Substitutions in a minibinder against a CARD domain-containing protein

The target is a CARD domain-containing protein from Hyloidea, possibly just one domain of it.

Target sequence: MGNKARGELKGFRLQLVERCSEPLIKGLIDELIDEKILSDAEMETIIQGNALRADKCRLLIDIVIGKGDKSCNKLLQKIREKDPALSEDLGITDNPKNNNNSTLDLIGSSEPQSFFMA

Starting binder sequence: MEFEIEEDEEYIILKPKEEVDAAELFRSVIRIAEERGYKFYSLYLLEDPEGNRIVIYLTDENGNRRAFIINGVPKEKLEEFRELFYEYIEER

Modelled complex:
């Protein structure tokens, strides 16, 4: 059983808490209820139990972390879908990198002209 | 009581291995927090048909935020835990 998504969500937590907007938080909750990952009672606790946007976001993330890796993966997916710009800024991708240093050393350092690729 | 425990810099995640006694659960949480100098500041009871949980926010000695997440708490034990928690907070 994997813990990859949960570790990723934990890594993004601080910046998500600082940057998720109130509309994004509410939209994510709606999506997770549709997926049967959150209950209506949990939504009420998140929304009614916290006056501050950051506290709502923190509790939402922590509930999902407590539910396990599958739920964490779904939350990350919904963030990518609903706020692609934030996802890009934070590096939340479908395709998490493992290590990709394998080809860098082989390509020849003889060249490069400081141009890149692009 | 016995727990499965998972811990890192931000979380202490507890899952009771046996039937939950709210007072024993509460004392276990308090013992862990007091041994580490943590201070509690909020409590959330989370009801879900697939399993209830308690989330407690606290700060460590340096002011960093941490959380207890307690999985697998029967619904009827949530209110008793809440009462113990609020009595504890108000007595301090």
């Amino acid at each position: 059983m994997g813990n990859k998504a949960r570790g990723e969500l934990k890594g993004f937590r601080l910046q998500l808490v600082e940057r998720c907007s109130e509309p994004l938080i509410k939209g994510l909750i709606d999506e997770l209820i549709d997926e049967k990952i959150l209950s209506d009672a949990e939504m009420e606790t998140i929304i009614q139990g916290n006056a501050l946007r950051a506290d709502k976001c923190r509790l939402l993330i922590d509930i999902v972390i407590g539910k396990g890796d599958k739920s964490c993966n779904k939350l990350l997916q919904k963030i990518r879908e609903k706020d692609p710009a934030l996802s890009e800024d934070l590096g939340i991708t479908d395709n998490p990198k493992n290590n990709n240093n394998s080809t860098l050393d082989l390509i020849g350092s003889s060249e490069p002209q400081s141009f890149f690729m692009a | 009581m016995e727990f499965e425990i998972e811990e890192d810099e931000e979380y202490i995640i507890l899952k009771p291995k046996e039937e939950v006694d709210a007072a024993e659960l509460f004392r276990s949480v308090i013992r862990i927090a007091e041994e580490r100098g943590y201070k509690f500041y909020s409590l959330y009871l989370l009801e879900d048909p697939e399993g209830n949980r308690i989330v407690i926010y606290l700060t460590d000695e340096n002011g960093n935020r941490r959380a207890f997440i307690i999985n697998g708490v029967p619904k009827e034990k949530l209110e008793e835990f809440r009462e113990l928690f609020y009595e504890y907070i108000e007595e301090r």

All structures and outcomes here are model predictions, so experiments could tell a different story.

Q: Trial 1 makes E6D and Y11D in the starting binder, which is the parent, or best design so far. Binder Glu6 forms a salt bridge with target Arg6. Binder Tyr11 lies against target Lys10, Arg13, Asp62 and Ile65, hydrogen bonding to Arg13 and Asp62. How would this variant fare?

A: Likely far worse than the parent. No reliable bound arrangement emerges. Aspartate at 11 removes a broad ring and could put negative charge near target Asp62, though the shorter acid at 6 may contribute.

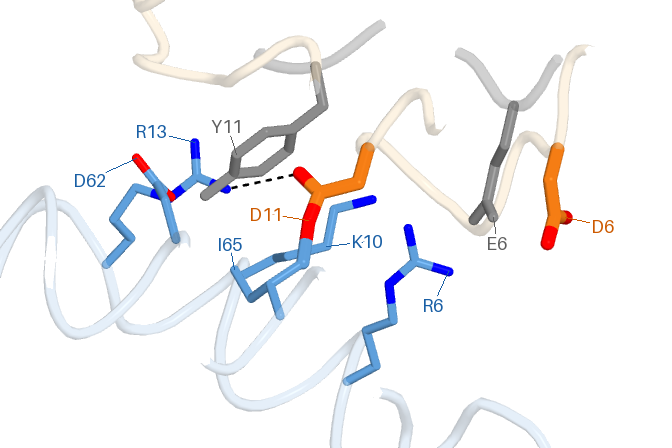
Y11D and E6D, with old side chains gray, new ones orange, and target Arg6, Lys10, Arg13, Asp62 and Ile65 blue. Dashes in these pictures mark polar contacts in a single prediction; the text goes by what most predictions agree on, which may be fewer bonds.

Q: Trial 2 pairs L45Y with E47H. Binder Leu45 only grazes target Thr45, while the backbone of binder Glu47 hydrogen bonds to target Ser39. Does the variant show enhanced affinity?

A: No, predicted affinity is greatly diminished, and the binder's placement is uncertain. The old contacts explain little, since a backbone bond needs no particular side chain. A bulky tyrosine might disturb the binder's third strand.

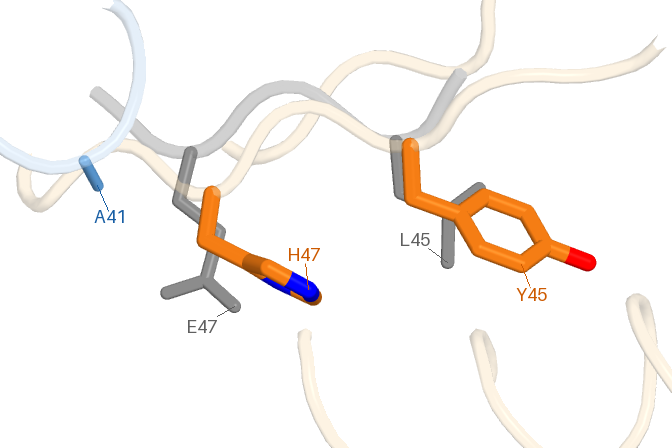
E47H and L45Y, with target Ala41.

Q: Trial 3 brings E6N and P49G. Binder Glu6 pairs with target Arg6, and binder Pro49, in a loop, brushes target Ser39. Would these substitutions hurt binding?

A: Yes, they are predicted to hurt badly, leaving no trustworthy complex. Neutral asparagine cannot form a salt bridge, and glycine may loosen a loop that proline stiffens. Either could be responsible.

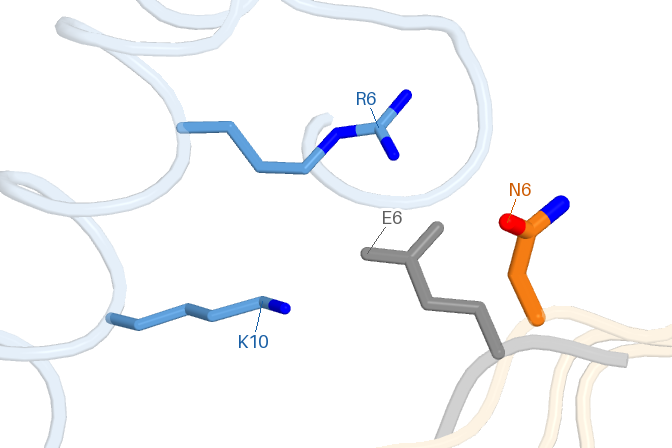
E6N, with target Arg6 and Lys10.

Q: Trial 4 changes the third strand with Y44R and L46M. Binder Tyr44 rests on target Thr45, Asn50 and Leu59 and hydrogen bonds to Asn50. Binder Leu46 nestles against target Glu42, Thr45 and Ile63. How would the variant compare with the parent?

A: Likely much worse, with no dependable binding position. A ring and a branched chain give way to flexible side chains, one of them charged, which probably cover target Leu59 and Ile63 less well.

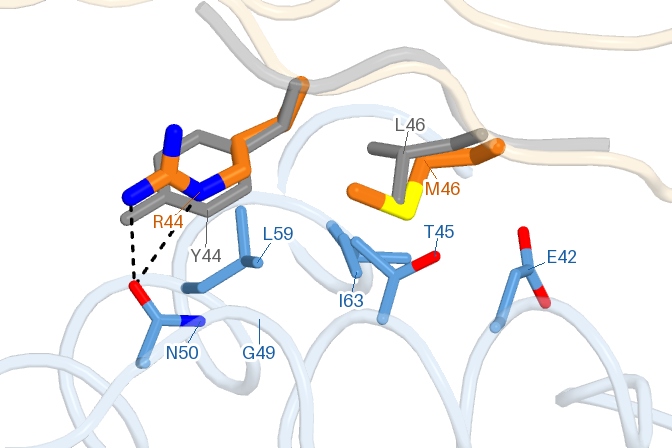
Y44R and L46M, with target Glu42, Thr45, Asn50, Leu59 and Ile63.

Q: Trial 5 tries Y44P and L46I, again replacing the binder residues that cover target Thr45, Leu59 and Ile63. Is affinity enhanced?

A: No, it is expected to fall sharply, and the model cannot place the binder with confidence. Proline lacks both the aromatic ring and the backbone NH that strands use to pair. It is the likelier culprit, although isoleucine's different branching may also matter.

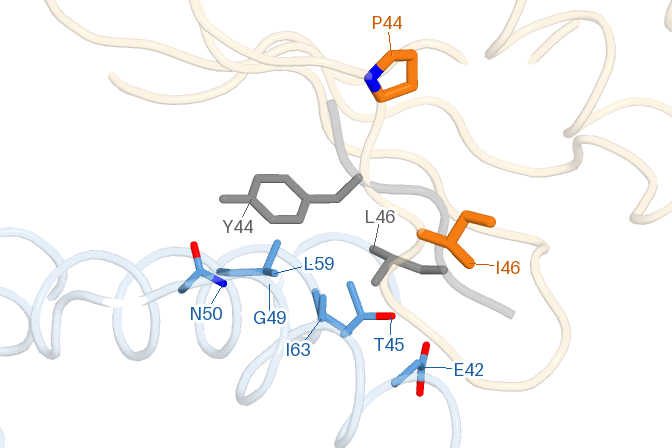
L46I and Y44P, laid onto the parent's pose, with target Glu42, Thr45, Asn50, Leu59 and Ile63.

Q: Trial 6 combines R53G and A67V. Binder Arg53 forms a salt bridge with target Glu42, hydrogen bonds to the backbone of target Gly66, and lies against the like-charged target Lys67. Binder Ala67 has no lasting target contact. Would the pair weaken binding?

A: Yes, a large loss is predicted. Binder Gly53 makes no steady contact, binder Val67 meets target Asp62, and the pose shifts. New contacts form, including binder Ile13 with target Lys10, but binder Tyr44 leaves target Asn50 and binder Leu46 leaves target Glu42. Glycine may weaken its strand, or valine may nudge the binder out of place.

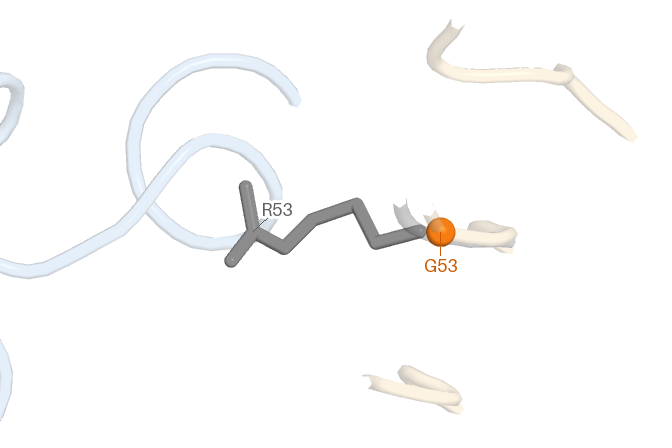
R53G, with the parent laid onto the new pose and no target residue near enough to draw.

Q: Trial 7 introduces I13A and Y57E. Binder Ile13 skims target Arg6 and Ile65. Binder Tyr57 leans on target Arg58 and Asp62 and hydrogen bonds to the latter. How would this binder do?

A: Probably far worse than the parent, with no credible complex. Glutamate would replace a hydrogen bond donor with a charge that repels target Asp62. The smaller alanine could also cost some packing.

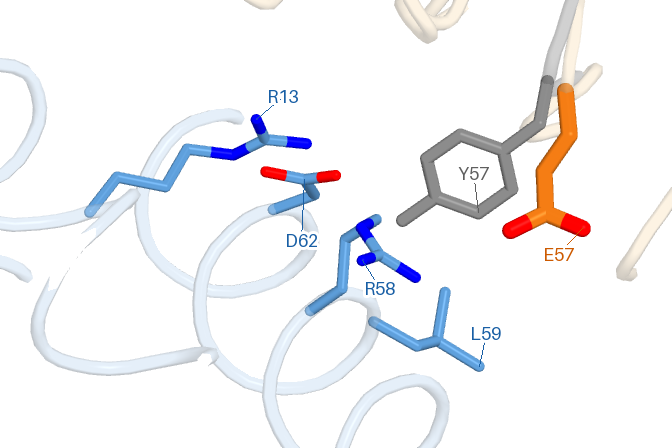
Y57E, laid onto the parent's pose, with target Arg13, Arg58, Leu59 and Asp62.

Q: Trial 8 joins E6D to Y44T, altering the binder's salt bridge to target Arg6 and its ring against target Thr45, Asn50 and Leu59. Does affinity improve?

A: No, the prediction is a steep decline, and the binding position is unresolved. Threonine keeps a hydroxyl but is probably too short to span the surface tyrosine covers. The effect of E6D cannot be separated out.

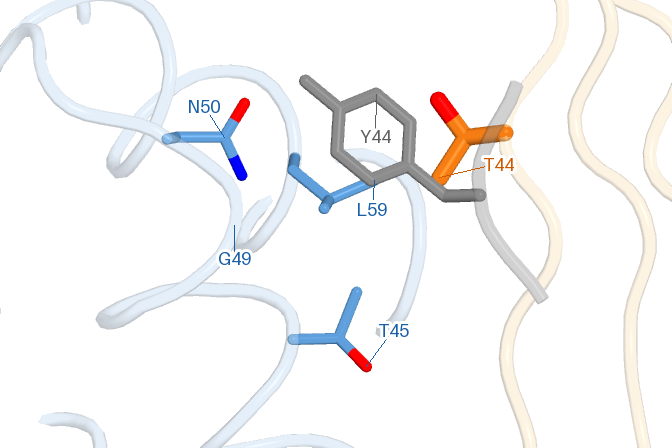
Y44T, with target Thr45, Gly49, Asn50 and Leu59.

Q: Trial 9 carries Y11H and L45S. Binder Tyr11 spans target Lys10, Arg13, Asp62 and Ile65, whereas binder Leu45 hardly reaches target Thr45. Would these changes harm the binder's grip?

A: Yes, they are predicted to harm it greatly. Binder His11 still touches target Arg13 and hydrogen bonds to target Asp62, but misses target Lys10 and Ile65. Binder Ser45 remains marginal. Binder Arg53 settles against target Gly66, while binder Ile69 leaves it and binder Glu47 loses its bond to target Ser39. A smaller ring may cover too little, or serine may unsettle the third strand.

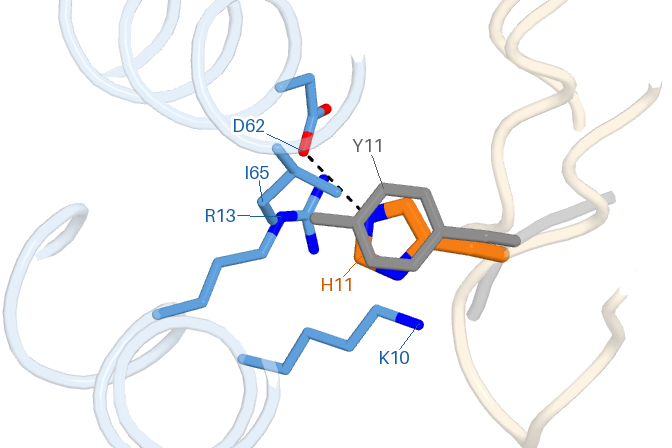
Y11H, with target Lys10, Arg13, Asp62 and Ile65.

Q: Trial 10 makes I13L and Y44V. Binder Ile13 lightly touches target Arg6 and Ile65, and binder Tyr44 covers target Thr45, Asn50 and Leu59. Where would this variant stand?

A: Likely far below the parent, without a convincing bound structure. Valine suits a strand but offers neither tyrosine's reach nor its hydrogen bond to target Asn50. That seems a bigger change than I13L, though neither is tested alone.

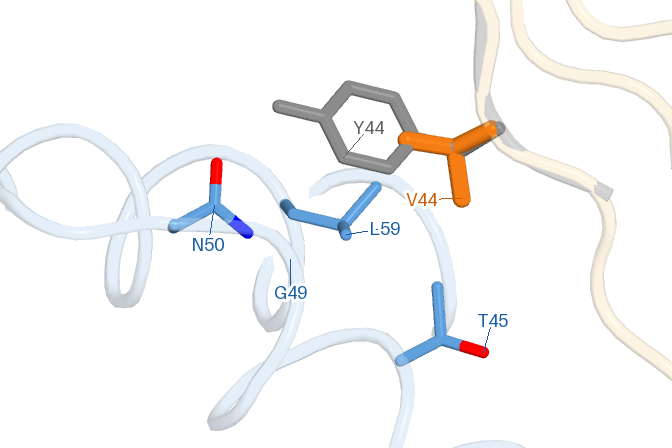
Y44V, laid onto the parent's pose, with target Thr45, Gly49, Asn50 and Leu59.

Q: Trial 11 couples E6D with Y44K, again at the binder residues facing target Arg6 and target Thr45, Asn50 and Leu59. Is binding stronger?

A: No, it is computed to be much weaker. Binder Asp6 keeps the salt bridge, so a shorter acid can reach. Binder Lys44 touches target Leu59 and hydrogen bonds to target Asn50 and the Gly49 backbone, but misses target Thr45. Binder Tyr11 also stops packing against target Arg13. Hydrogen bonds at 44 apparently cannot stand in for the ring.

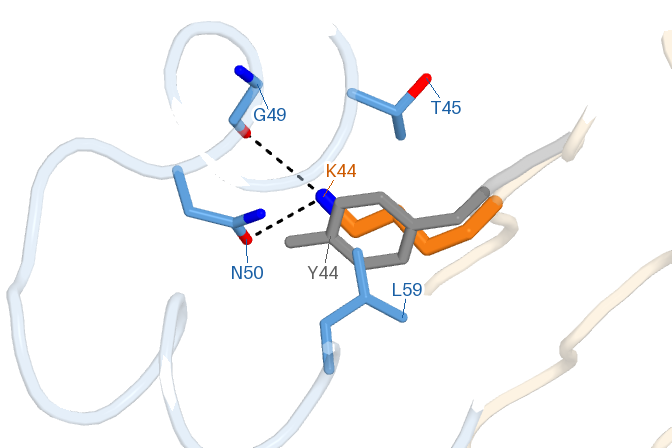
Y44K, with target Thr45, Gly49, Asn50 and Leu59.

Q: Trial 12 puts E6D with L45Q. Binder Glu6 pairs with target Arg6, and binder Leu45 has only a glancing contact with target Thr45. Would binding suffer?

A: Yes, severely in the prediction, which yields no reliable complex. Every replacement of Leu45 tried accompanies a large loss, so it may support the binder's own fold. The same pattern holds for E6D, however, leaving the cause open.

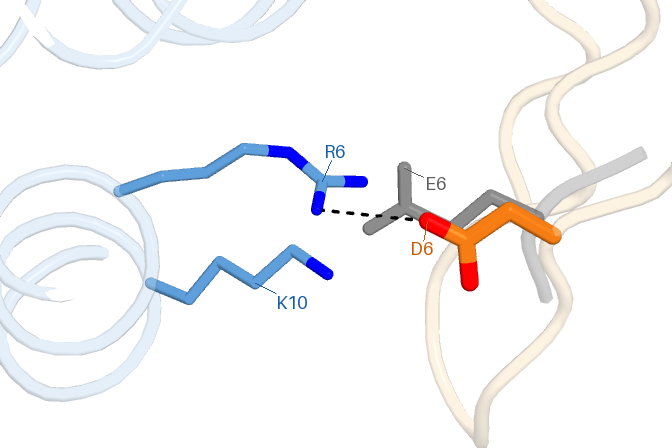
E6D, with target Arg6 and Lys10.

Q: Trial 13 brings E10L and N64R. Binder Glu10, in a loop, grazes target Lys10 and Arg13, and binder Asn64 has no steady target contact. How would this variant fare?

A: Likely better than the parent, which it now replaces, carrying both substitutions forward. Binder Leu10 only brushes target Arg13, and binder Arg64 makes no lasting contact. Binder Tyr11 stops packing against target Arg13 but keeps the hydrogen bond. These contacts do not explain the gain. Both changes make an acidic binder less negative, which might help near the target's acidic residues.

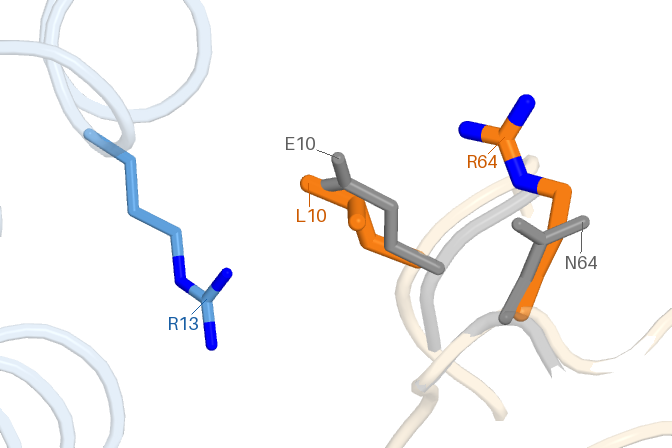
E10L and N64R, with the previous parent laid onto the new pose, and target Arg13.

Q: Trial 14 adds E4K and E6R to the new parent. Binder Glu4 has no regular target partner, while binder Glu6 pairs with target Arg6. Does the variant gain affinity?

A: No, predicted affinity drops a long way, and no clear binding position remains. Arginine at 6 probably turns attraction to target Arg6 into repulsion, and lysine adds positive charge nearby. Where charge is added seems to matter.

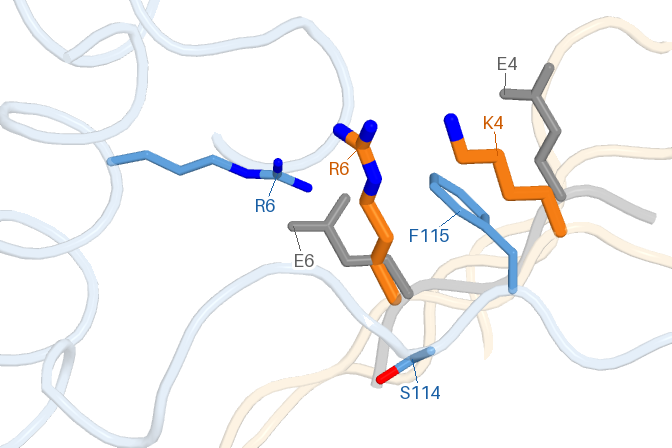
E6R and E4K, laid onto the parent's pose, with target Arg6, Ser114 and Phe115.

Q: Trial 15 makes Y11V and R53Q. Binder Tyr11 rests against target Lys10, Asp62 and Ile65 and hydrogen bonds to Arg13 and Asp62. Binder Arg53 engages target Glu42, Gly66 and Lys67. Would the pair hurt binding?

A: Yes, it is expected to hurt a great deal. Binder Val11 touches only target Arg13. Binder Gln53 meets target Gly66 and hydrogen bonds to the target Ile63 backbone. Binder Glu6 gains a salt bridge to target Lys10 and, with binder Ile13, presses on target Arg6. These gains plausibly fail to repay the loss of tyrosine's ring and hydroxyl.

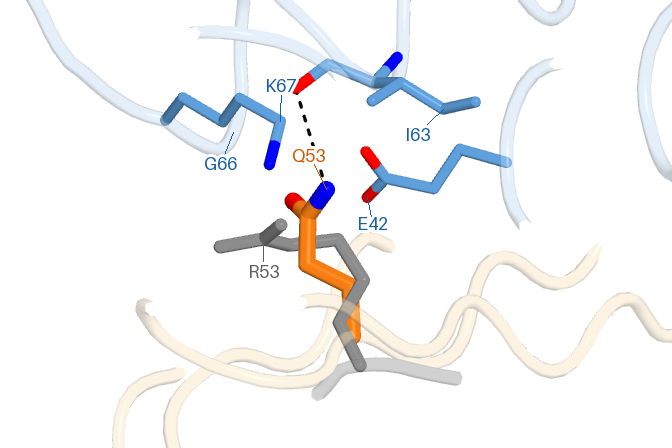
R53Q, with target Glu42, Ile63, Gly66 and Lys67.

Q: Trial 16 alters a loop with E47K and D48T. Binder Glu47 bonds through its backbone to target Ser39. Binder Asp48 forms a salt bridge with target Lys67 but sits against the like-charged target Glu42. How would the variant compare?

A: Likely far worse than the parent. Binder Lys47 keeps the backbone bond, and binder Thr48 rests on target Ser39 and Glu42. The lost salt bridge may outweigh any relief from repulsion, though the charge reversal at 47 could contribute.

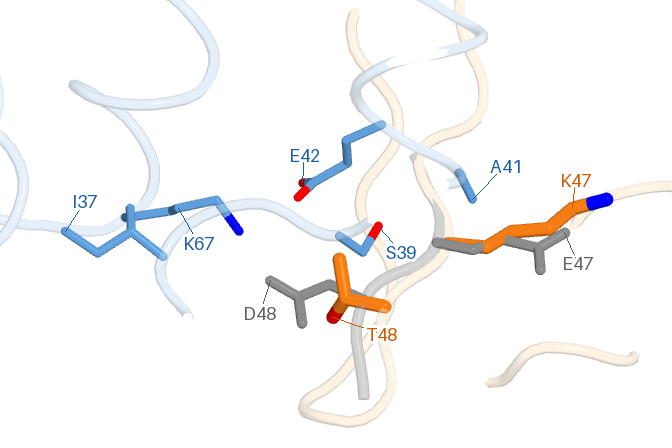
D48T and E47K, with target Ile37, Ser39, Ala41, Glu42 and Lys67.

Q: Trial 17 combines I5N and R53S. Binder Ile5 has no steady target contact. Binder Arg53 pairs with target Glu42, bonds to the target Gly66 backbone and lies against target Lys67. Is affinity enhanced?

A: Yes, predicted affinity is enhanced, and both substitutions are kept. Neither new residue holds a target contact, but binder Leu10 now settles against target Arg13. Removing a positive charge beside target Lys67 might help. Yet glycine and glutamine remove it too, in variants that fare much worse, so the accompanying substitutions may be decisive and serine alone cannot be credited.

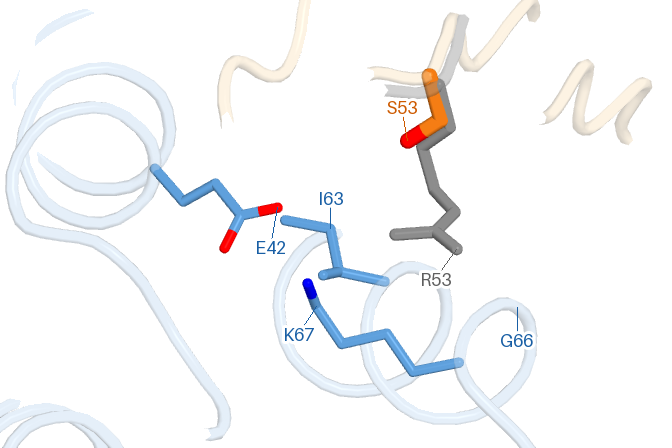
R53S, with target Glu42, Ile63, Gly66 and Lys67.

The best design overall carries I5N, E10L, R53S and N64R. It is predicted to bind far better than the start, and its interface is modelled with confidence.

Final binder sequence: MEFENEEDELYIILKPKEEVDAAELFRSVIRIAEERGYKFYSLYLLEDPEGNSIVIYLTDENGRRRAFIINGVPKEKLEEFRELFYEYIEER

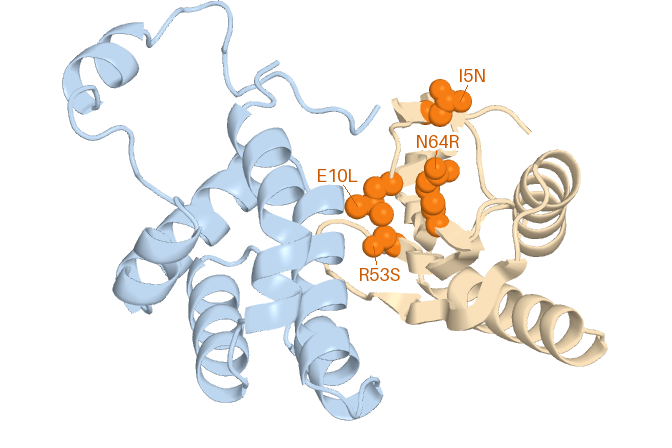
The final complex, with the target pale blue, the binder pale orange, and side chains that differ from the start as orange spheres.

The predictions favor an aromatic and nonpolar binder face, although paired substitutions make each position's share an inference. Binder Tyr11 and Tyr57 supply rings and hydrogen bonds around target Asp62, while binder Tyr44 covers target Thr45 and Leu59 and bonds to target Asn50. Binder Leu46 meets target Ile63, and the untested binder Val55 and Ile69 meet target Leu59 and Gly66.

Around this face, the predictions favor acids at binder positions 6, 8 and 48, opposite target Arg6, Lys10 and Lys67, though position 8 is never varied. They also favor keeping binder Leu45 and Glu47, whose backbones bond to target Thr45 and Ser39 in the final design. Leucine suits binder position 10, and position 53 can do without its salt bridge. They disfavor replacing the three tyrosines, putting acids near target Asp62 or positive charge opposite target Arg6, and introducing proline or glycine into the binder's strands.